# Reshaping a minibinder against a DUF6150 family protein

The target is a DUF6150 family protein from Xanthocytophaga, and its sequence here may represent just one domain.

Target sequence: MKTLALYFSLLTIGIICSSSVPATNTPKKLPIDYCEVYGAIYLEKDRSFADVRVYIEESEGLAKMQVFKEDNALYADKPGIWYITKNRNLANYRVYIEENRSFAQFSIYYIDNPSFAGCR

The starting point was a helical minibinder of 93 residues.

Starting sequence: QNIIIEIIKLIKIAKYVMKEIKIIKNSKLNKERKEILVRILMRKVMKEMRKLLREARRKFLGKGPKGERQYKFIKKFVILFFDKLIKKIDKLA

Computed backbone of the complex, before any changes:
Amino acid sequence: MKTLALYFSLLTIGIICSSSVPATNTPKKLPIDYCEVYGAIYLEKDRSFADVRVYIEESEGLAKMQVFKEDNALYADKPGIWYITKNRNLANYRVYIEENRSFAQFSIYYIDNPSFAGCR
Amino acid sequence: QNIIIEIIKLIKIAKYVMKEIKIIKNSKLNKERKEILVRILMRKVMKEMRKLLREARRKFLGKGPKGERQYKFIKKFVILFFDKLIKKIDKLA
């Protein structure tokens, strides 16, 4: 019990110290491993708040990632499995859907069979 | 085989996240900083809860009727706590 309280206290101090740094107002560019972009996804309407920019392809063969939409964030735990959240604070990644392919960092195609979800 | 370990792990996660939310809520940080901290916190919590579900699946699923009941119990408990956590986070926004 005391060891757990100390552990949690150390994590709290770490978080508080990080929060002393001025917030970055621009979205961070992710490393270009788009296969790591999965989990709880918030679809941003403003590009400046997004972590990544994505284009939705018209066909499965054109997309870099086949995405299956899950119904709970805790099930979205591997590449290609996304839970679309309405709460920005739950997002593992905030995603903006680009209308022009050349502005996107990678492309996706929504599928309805989780067995085929994944990254190329 | 014993689900007590997994229940204890979930209780530890629950205590940790509720304490951190209270600290963030009561801080003198502005709204934008609080939202960033909540996102960071929830990212860590979801990672730990997903890990716990994977562990429970590995230990209990496919181990007969008792194992399946144990897995279903842990899964249900984790999901119920997570849904309550979401509602609490929504109040902060």

The site spanned the target's Ala73 to Asp77 and Asn87 to Arg94, along with Ala40 and Asp51. The binder faced it with its second and third helices. All structures and binding effects described here came from computation, not measurement.

Each step applied one or more swaps to the binder and compared the variant with the best design so far, called the working design.

## Step 1: K19R

The binder's Lys19, in the first helix, had no steady contact with the target. In the computational screen, K19R was predicted to leave binding about unchanged. The variant's placement was uncertain, but trading one positive side chain for another here plausibly mattered little. The swap was not kept.

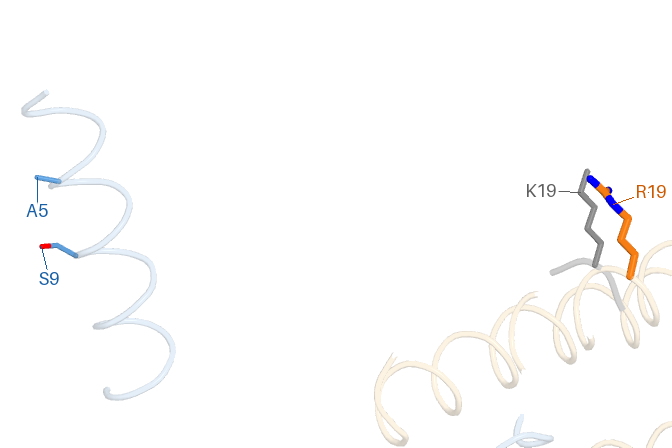
K19R near the target's Ala5 and Ser9, with the old side chain gray, the new one orange and target residues blue. Each close-up shows one of several predicted models, with close polar atoms joined by dashes; only those that persist from model to model count as bonds in the text.

## Step 2: F82V

Phe82, in the binder's third helix, rested against the target's Ala73 and Leu74. The computed effect of F82V on binding was negative. No reliable pose emerged, though valine is probably too short to cover the same nonpolar surface. Phe82 stayed.

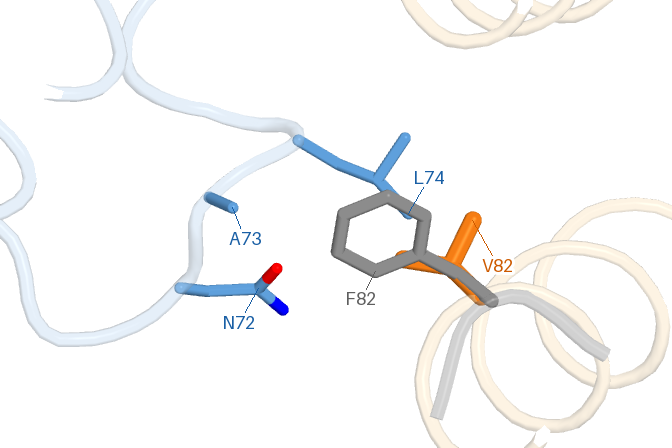
F82V beside the target's Asn72, Ala73 and Leu74.

## Step 3: M46I

The binder's Met46, in the second helix, nestled among the target's Ala40, Leu74 and Leu90. For the M46I variant, the predicted strength of binding shrank. Its position was unresolved. Isoleucine is also hydrophobic, but it branches near the backbone and may lack methionine's flexible reach. Met46 was retained.

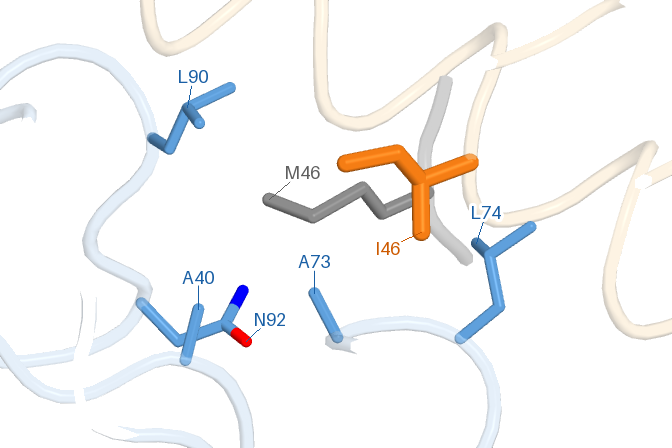
M46I overlaid on the earlier pose, among the target's Ala40, Leu74 and Leu90.

## Step 4: F82L

This swap put leucine in place of the binder's Phe82, which lay against the target's Ala73 and Leu74. Per the model, F82L probably lowered affinity. As with valine, no dependable pose appeared, and the swap was dropped. Hydrophobicity alone seemed insufficient, suggesting that the ring's size or flatness mattered.

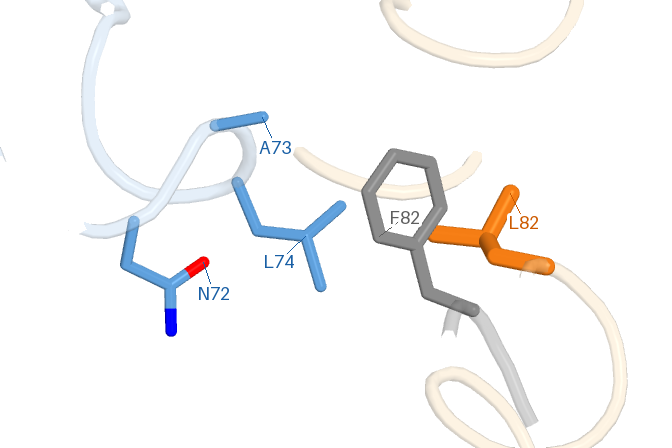
F82L next to the target's Asn72, Ala73 and Leu74.

## Step 5: R39H

Arg39, in the binder's second helix, formed a salt bridge with the target's Asp51 and touched Asn89 and the like-charged Arg94. Grafting R39H onto the working design left its predicted grip about the same. The binder shifted, and His39 lay against the target's Asn89, hydrogen bonding to its backbone. That bond and relief from repulsion may have offset the lost salt bridge. Arg39 stayed in the working design.

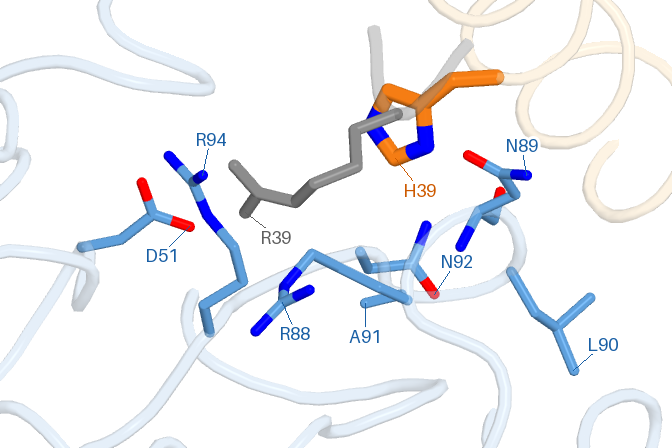
R39H with the target's Asp51, Asn89 and Arg94.

## Step 6: K22E

Lys22, in the binder's first helix, made no lasting target contact. The K22E variant was predicted to be better able to bind. Glu22 made no lasting contact either, although the binder's Phe82 now also reached the target's Leu90. The contacts did not clearly explain the gain; reducing the binder's large positive charge may have helped indirectly. K22E entered the working design.

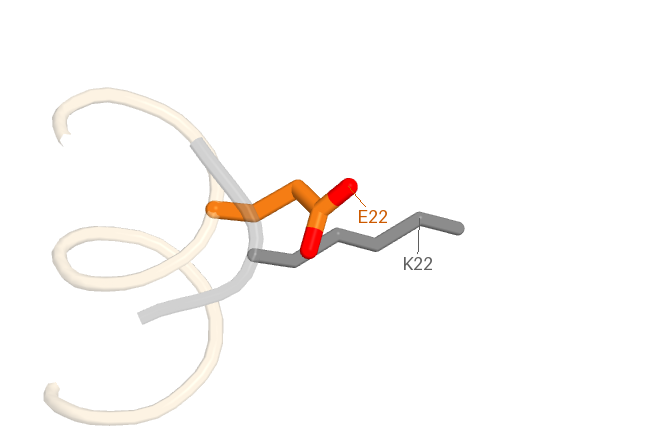
K22E, with no target residue close enough to draw.

## Step 7: K51P

The binder's Lys51, in the second helix, did not steadily touch the target. In the screen, K51P was predicted to weaken binding sharply. The variant had no trustworthy pose and was discarded. Proline cannot donate a backbone hydrogen bond, so it probably distorted the helix right beside the binder's Arg50.

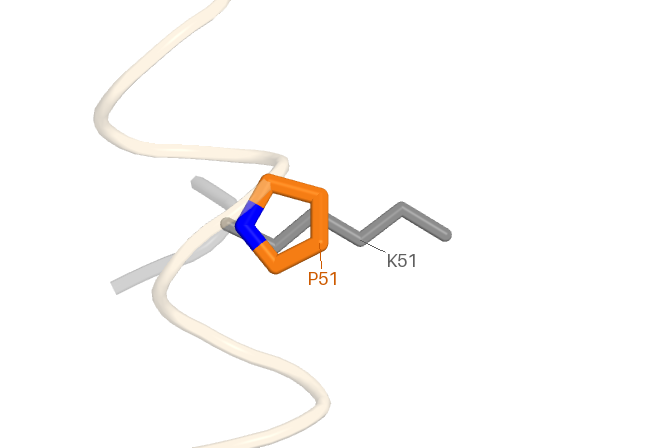
K51P overlaid on the earlier pose, with no target residue near enough to show.

## Step 8: R50K

The binder's Arg50 hydrogen bonded to the target's Asn92 and the backbone of Ala73, while leaning on Leu74 and Asp77. The modelled effect of R50K on binding was strongly negative. No clear pose was found. Lysine preserves the charge but lacks arginine's broad guanidinium group, which can probably bridge separate partners more readily. Arg50 stayed.

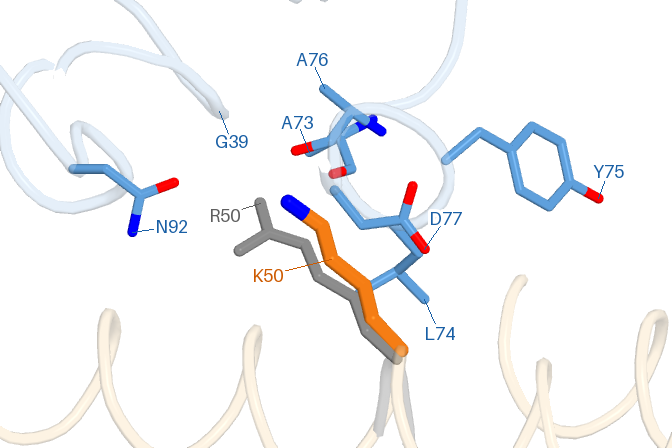
R50K overlaid on the earlier pose, near the target's Ala73, Leu74, Asp77 and Asn92.

## Step 9: R50N

Here asparagine replaced the binder's Arg50, the link between the target's Ala73 and Asn92. For R50N, the computed strength of binding fell. Its placement was doubtful, and it was set aside. Asparagine can form hydrogen bonds, but it is uncharged and was probably too short to span the gap.

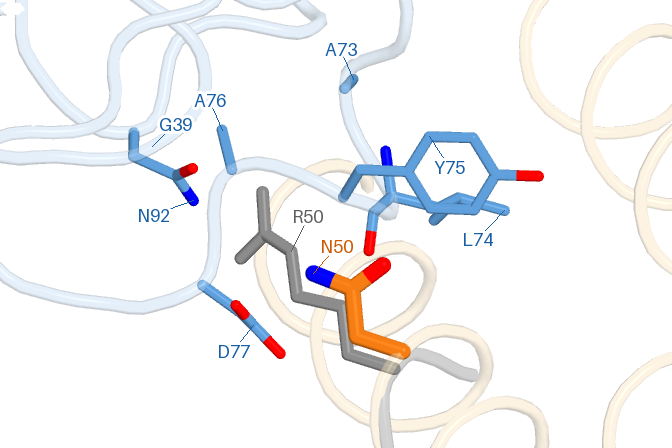
R50N overlaid on the earlier pose, facing the target's Ala73, Asp77 and Asn92.

## Step 10: F82K

The binder's Phe82 now touched the target's Ala73, Leu74 and Leu90. According to the model, F82K probably lowered affinity a great deal. The pose was unresolved, but lysine would both remove the ring and bring a charge into a nonpolar patch, a likely double cost. The swap was rejected.

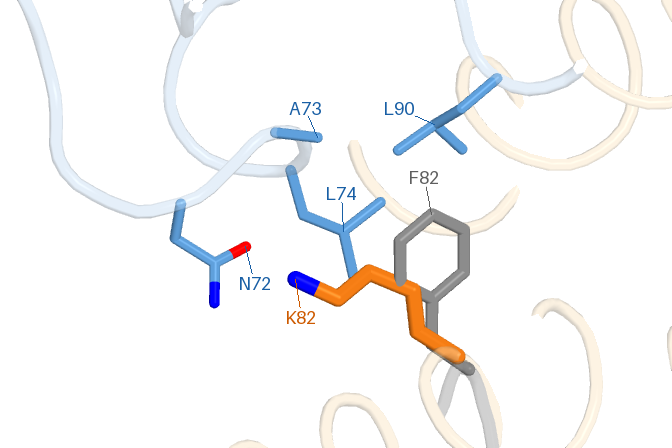
F82K overlaid on the earlier pose, by the target's Ala73, Leu74 and Leu90.

## Step 11: R50Y

Tyrosine was substituted for the binder's Arg50, which contacted the target's Ala73, Leu74, Asp77 and Asn92. Adding R50Y to the working design greatly loosened its predicted grip. No convincing pose resulted, and Arg50 remained. A rigid ring with one hydroxyl presumably could not reproduce arginine's hydrogen bonds or complement the target's acidic Asp77.

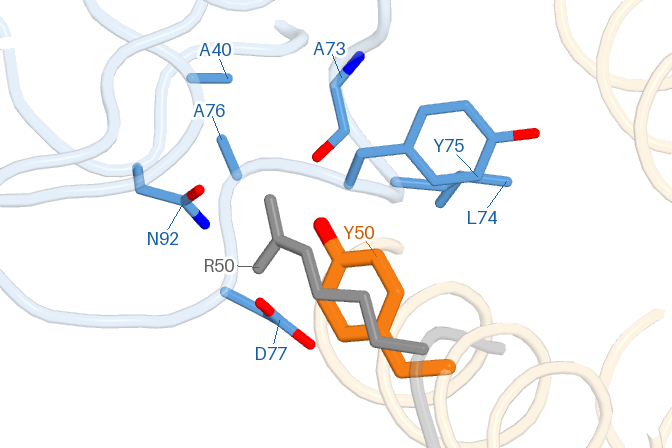
R50Y overlaid on the earlier pose, among the target's Ala73, Leu74, Asp77 and Asn92.

## Step 12: I79F

In the working design, the third helix's Ile79 only grazed the target's Asn72 and Leu74. The I79F variant was expected to be far better able to bind. Phe79 settled against the target's Asn72, Leu74 and Tyr75, probably filling space that isoleucine had left open.

The binder also shifted. Its Arg39 gained contact with the target's Arg88 and a hydrogen bond to the Ala91 backbone, and its Ile89 met the target's Leu90, while its Lys75 drew back from Tyr75. I79F was carried forward alongside K22E.

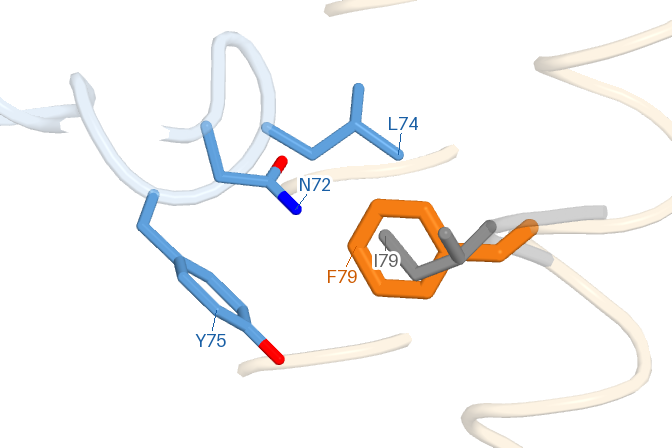
I79F against the target's Asn72, Leu74 and Tyr75, with the old binder overlaid on the new pose.

## Step 13: E32A/R39H/R43L

In the binder's second helix, Glu32 had no steady target contact, Arg39 bonded to the target's Asp51 and Ala91 backbone, and Arg43 to the Asn92 backbone. In the screen, E32A/R39H/R43L was predicted to weaken binding greatly. The variant could not be placed reliably and was dropped. Losing the arginines' bonds may have contributed, but this step could not separate the swaps.

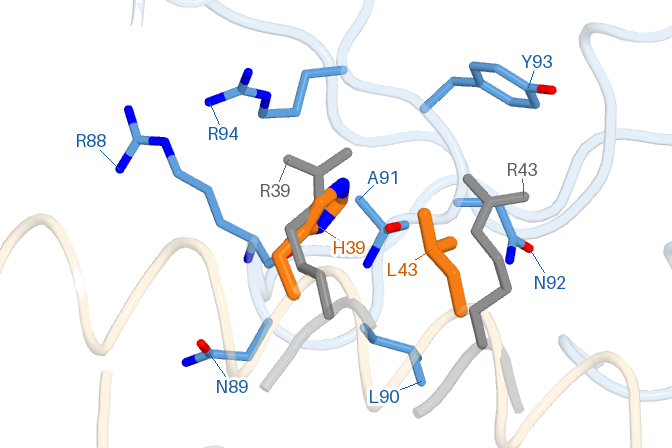
R39H and R43L overlaid on the earlier pose, near the target's Asn89, Ala91, Asn92 and Arg94.

## Step 14: R33Q/R50Q/F79G

The binder's Arg33, in the second helix, brushed the target's Ser18. Its Arg50 linked the target's Ala73 and Asn92, and its Phe79 covered Asn72, Leu74 and Tyr75. The computed effect of R33Q/R50Q/F79G on binding was strongly negative. No firm pose emerged, and none was kept. Removing the guanidinium at 50 and the ring at 79 were both plausible causes.

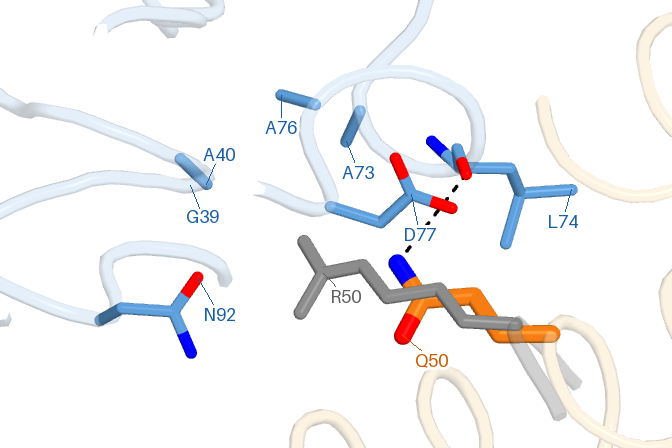
R50Q near the target's Ala73, Leu74, Asp77 and Asn92.

## Step 15: R39H

R39H was tried alone on the current working design, whose Arg39 touched the target's Arg88, Asn89 and Arg94 and bonded to Asp51 and Ala91. This time, the predicted strength of binding shrank sharply. The pose was uncertain, and Arg39 stayed. The same swap had been about neutral in step 5, so the shift accompanying I79F may have left arginine with more to lose.

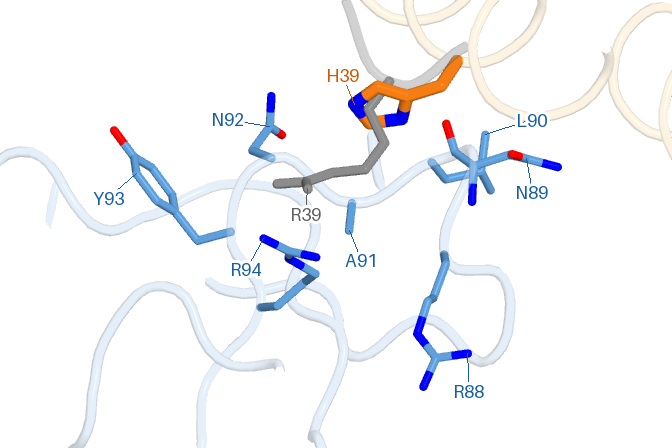
R39H beside the target's Arg88, Asn89, Ala91 and Arg94.

## Step 16: R33E/K44E/R50M

Along the binder's second helix, Arg33 skimmed the target's Ser18, Lys44 had no stable contact, and Arg50 bonded to the target's Ala73 and Asn92. Per the model, R33E/K44E/R50M probably cut affinity severely. The variant lacked a credible pose and was discarded. Methionine cannot replace arginine's hydrogen bonds, a likely cost, though the charge reversals could also have contributed.

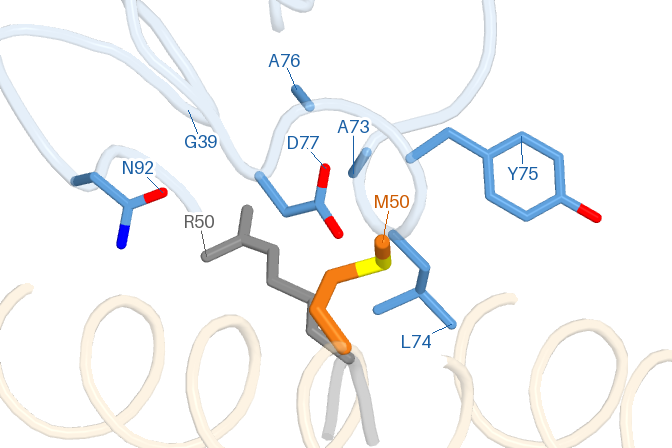
R50M overlaid on the earlier pose, near the target's Ala73, Asp77 and Asn92.

## Step 17: L37Q/R39H/R43L

The binder's Leu37, in the second helix, had no steady target contact. Its Arg39 bonded to the target's Asp51 and Ala91, and its Arg43 to the Asn92 backbone. Grafting L37Q/R39H/R43L onto the working design improved its predicted grip.

In a shifted pose, Gln37 stayed clear of the target, His39 hydrogen bonded to the target's Asn89 backbone, and Leu43 rested on Asn92. The binder's Glu35 also hydrogen bonded to Asn89, and its Met42 touched that residue. Meanwhile, its Met46, Phe82 and Ile89 lost contact with the target's Leu74, Leu90 and Asn89, respectively.

A better fit around the target's Asn89 may explain the gain. Yet step 13 shared R39H/R43L and differed only in having E32A instead of L37Q, and the contacts did not explain that contrast. All three swaps were carried forward as a set.

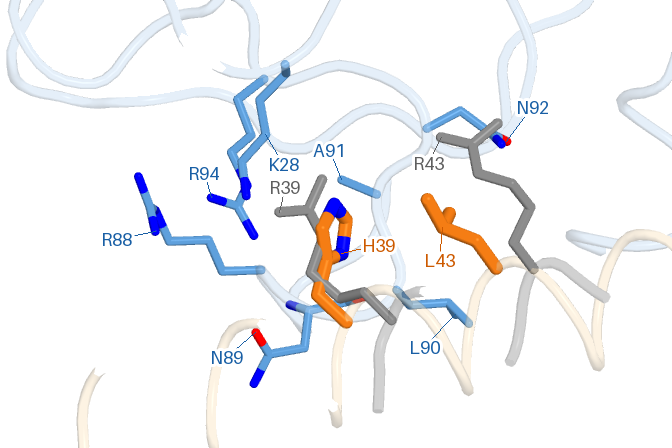
R39H and R43L near the target's Asn89, Asn92 and Arg94, with the old binder overlaid on the new pose.

## Step 18: K75E

Lys75, in the binder's third helix, only lightly touched the target's Tyr75. The K75E variant was predicted to be about as able to bind. Glu75 lay against that tyrosine and hydrogen bonded to it. As the pose shifted, the binder's Arg57 reached the tyrosine too, and its Met46 regained the target's Leu74. However, its Glu35 left the target's Asn89, and its His39 traded the Asn89 backbone for that of Ala91. Gains and losses apparently cancelled, and the swap was not kept.

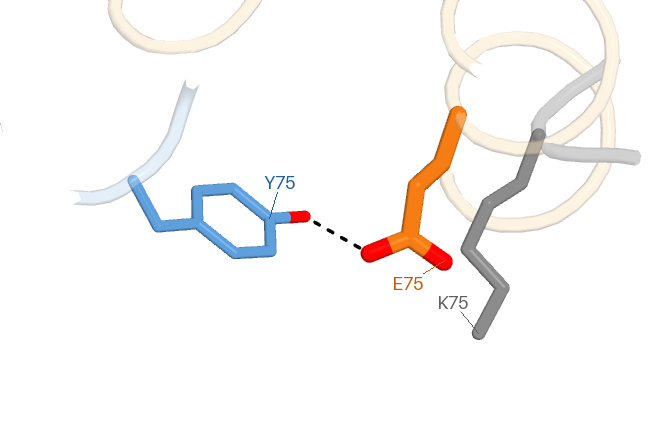
K75E beside the target's Tyr75.

## The resulting design

The best design was that of step 17, carrying K22E/L37Q/R39H/R43L/I79F. It was predicted to bind far better than the start, with a confidently modelled interface.

Final sequence: QNIIIEIIKLIKIAKYVMKEIEIIKNSKLNKERKEIQVHILMLKVMKEMRKLLREARRKFLGKGPKGERQYKFIKKFVFLFFDKLIKKIDKLA

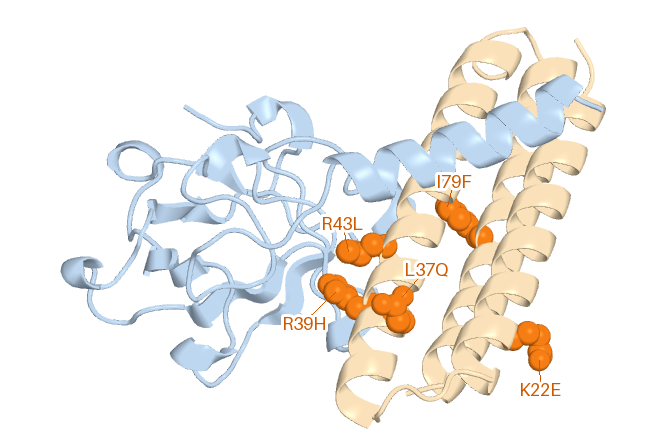
The whole final complex, with the target pale blue, the binder pale orange and side chains that differ from the start as orange spheres.

## What this target wants

The predictions favored broad hydrophobic cover over the target's Leu74 and Leu90. That meant aromatic rings at binder positions 79 and 82, and a flexible methionine at 46 reaching the target's Ala40 and Leu90. The binder's Met42, Met49, Leu53 and Ile86 completed this surface, though they were never varied.

Among polar contacts, the predictions favored arginine at binder position 50, bonding to the target's Asn92 and the backbones of Ala73 and Ala76. The binder's untested Arg54 and Asp90 paired with the target's Asp77 and Asn87. Around the target's Asn89 and Asn92, the binder's Glu35, His39 and Leu43 formed a fit that depended on context, with His39 and Leu43 favored only together with Gln37. Away from the interface, glutamate was preferred to lysine at 22.

The predictions argued against replacing the binder's Arg50 even with lysine, putting smaller or charged side chains at 82, using isoleucine at 46, or placing proline within the second helix.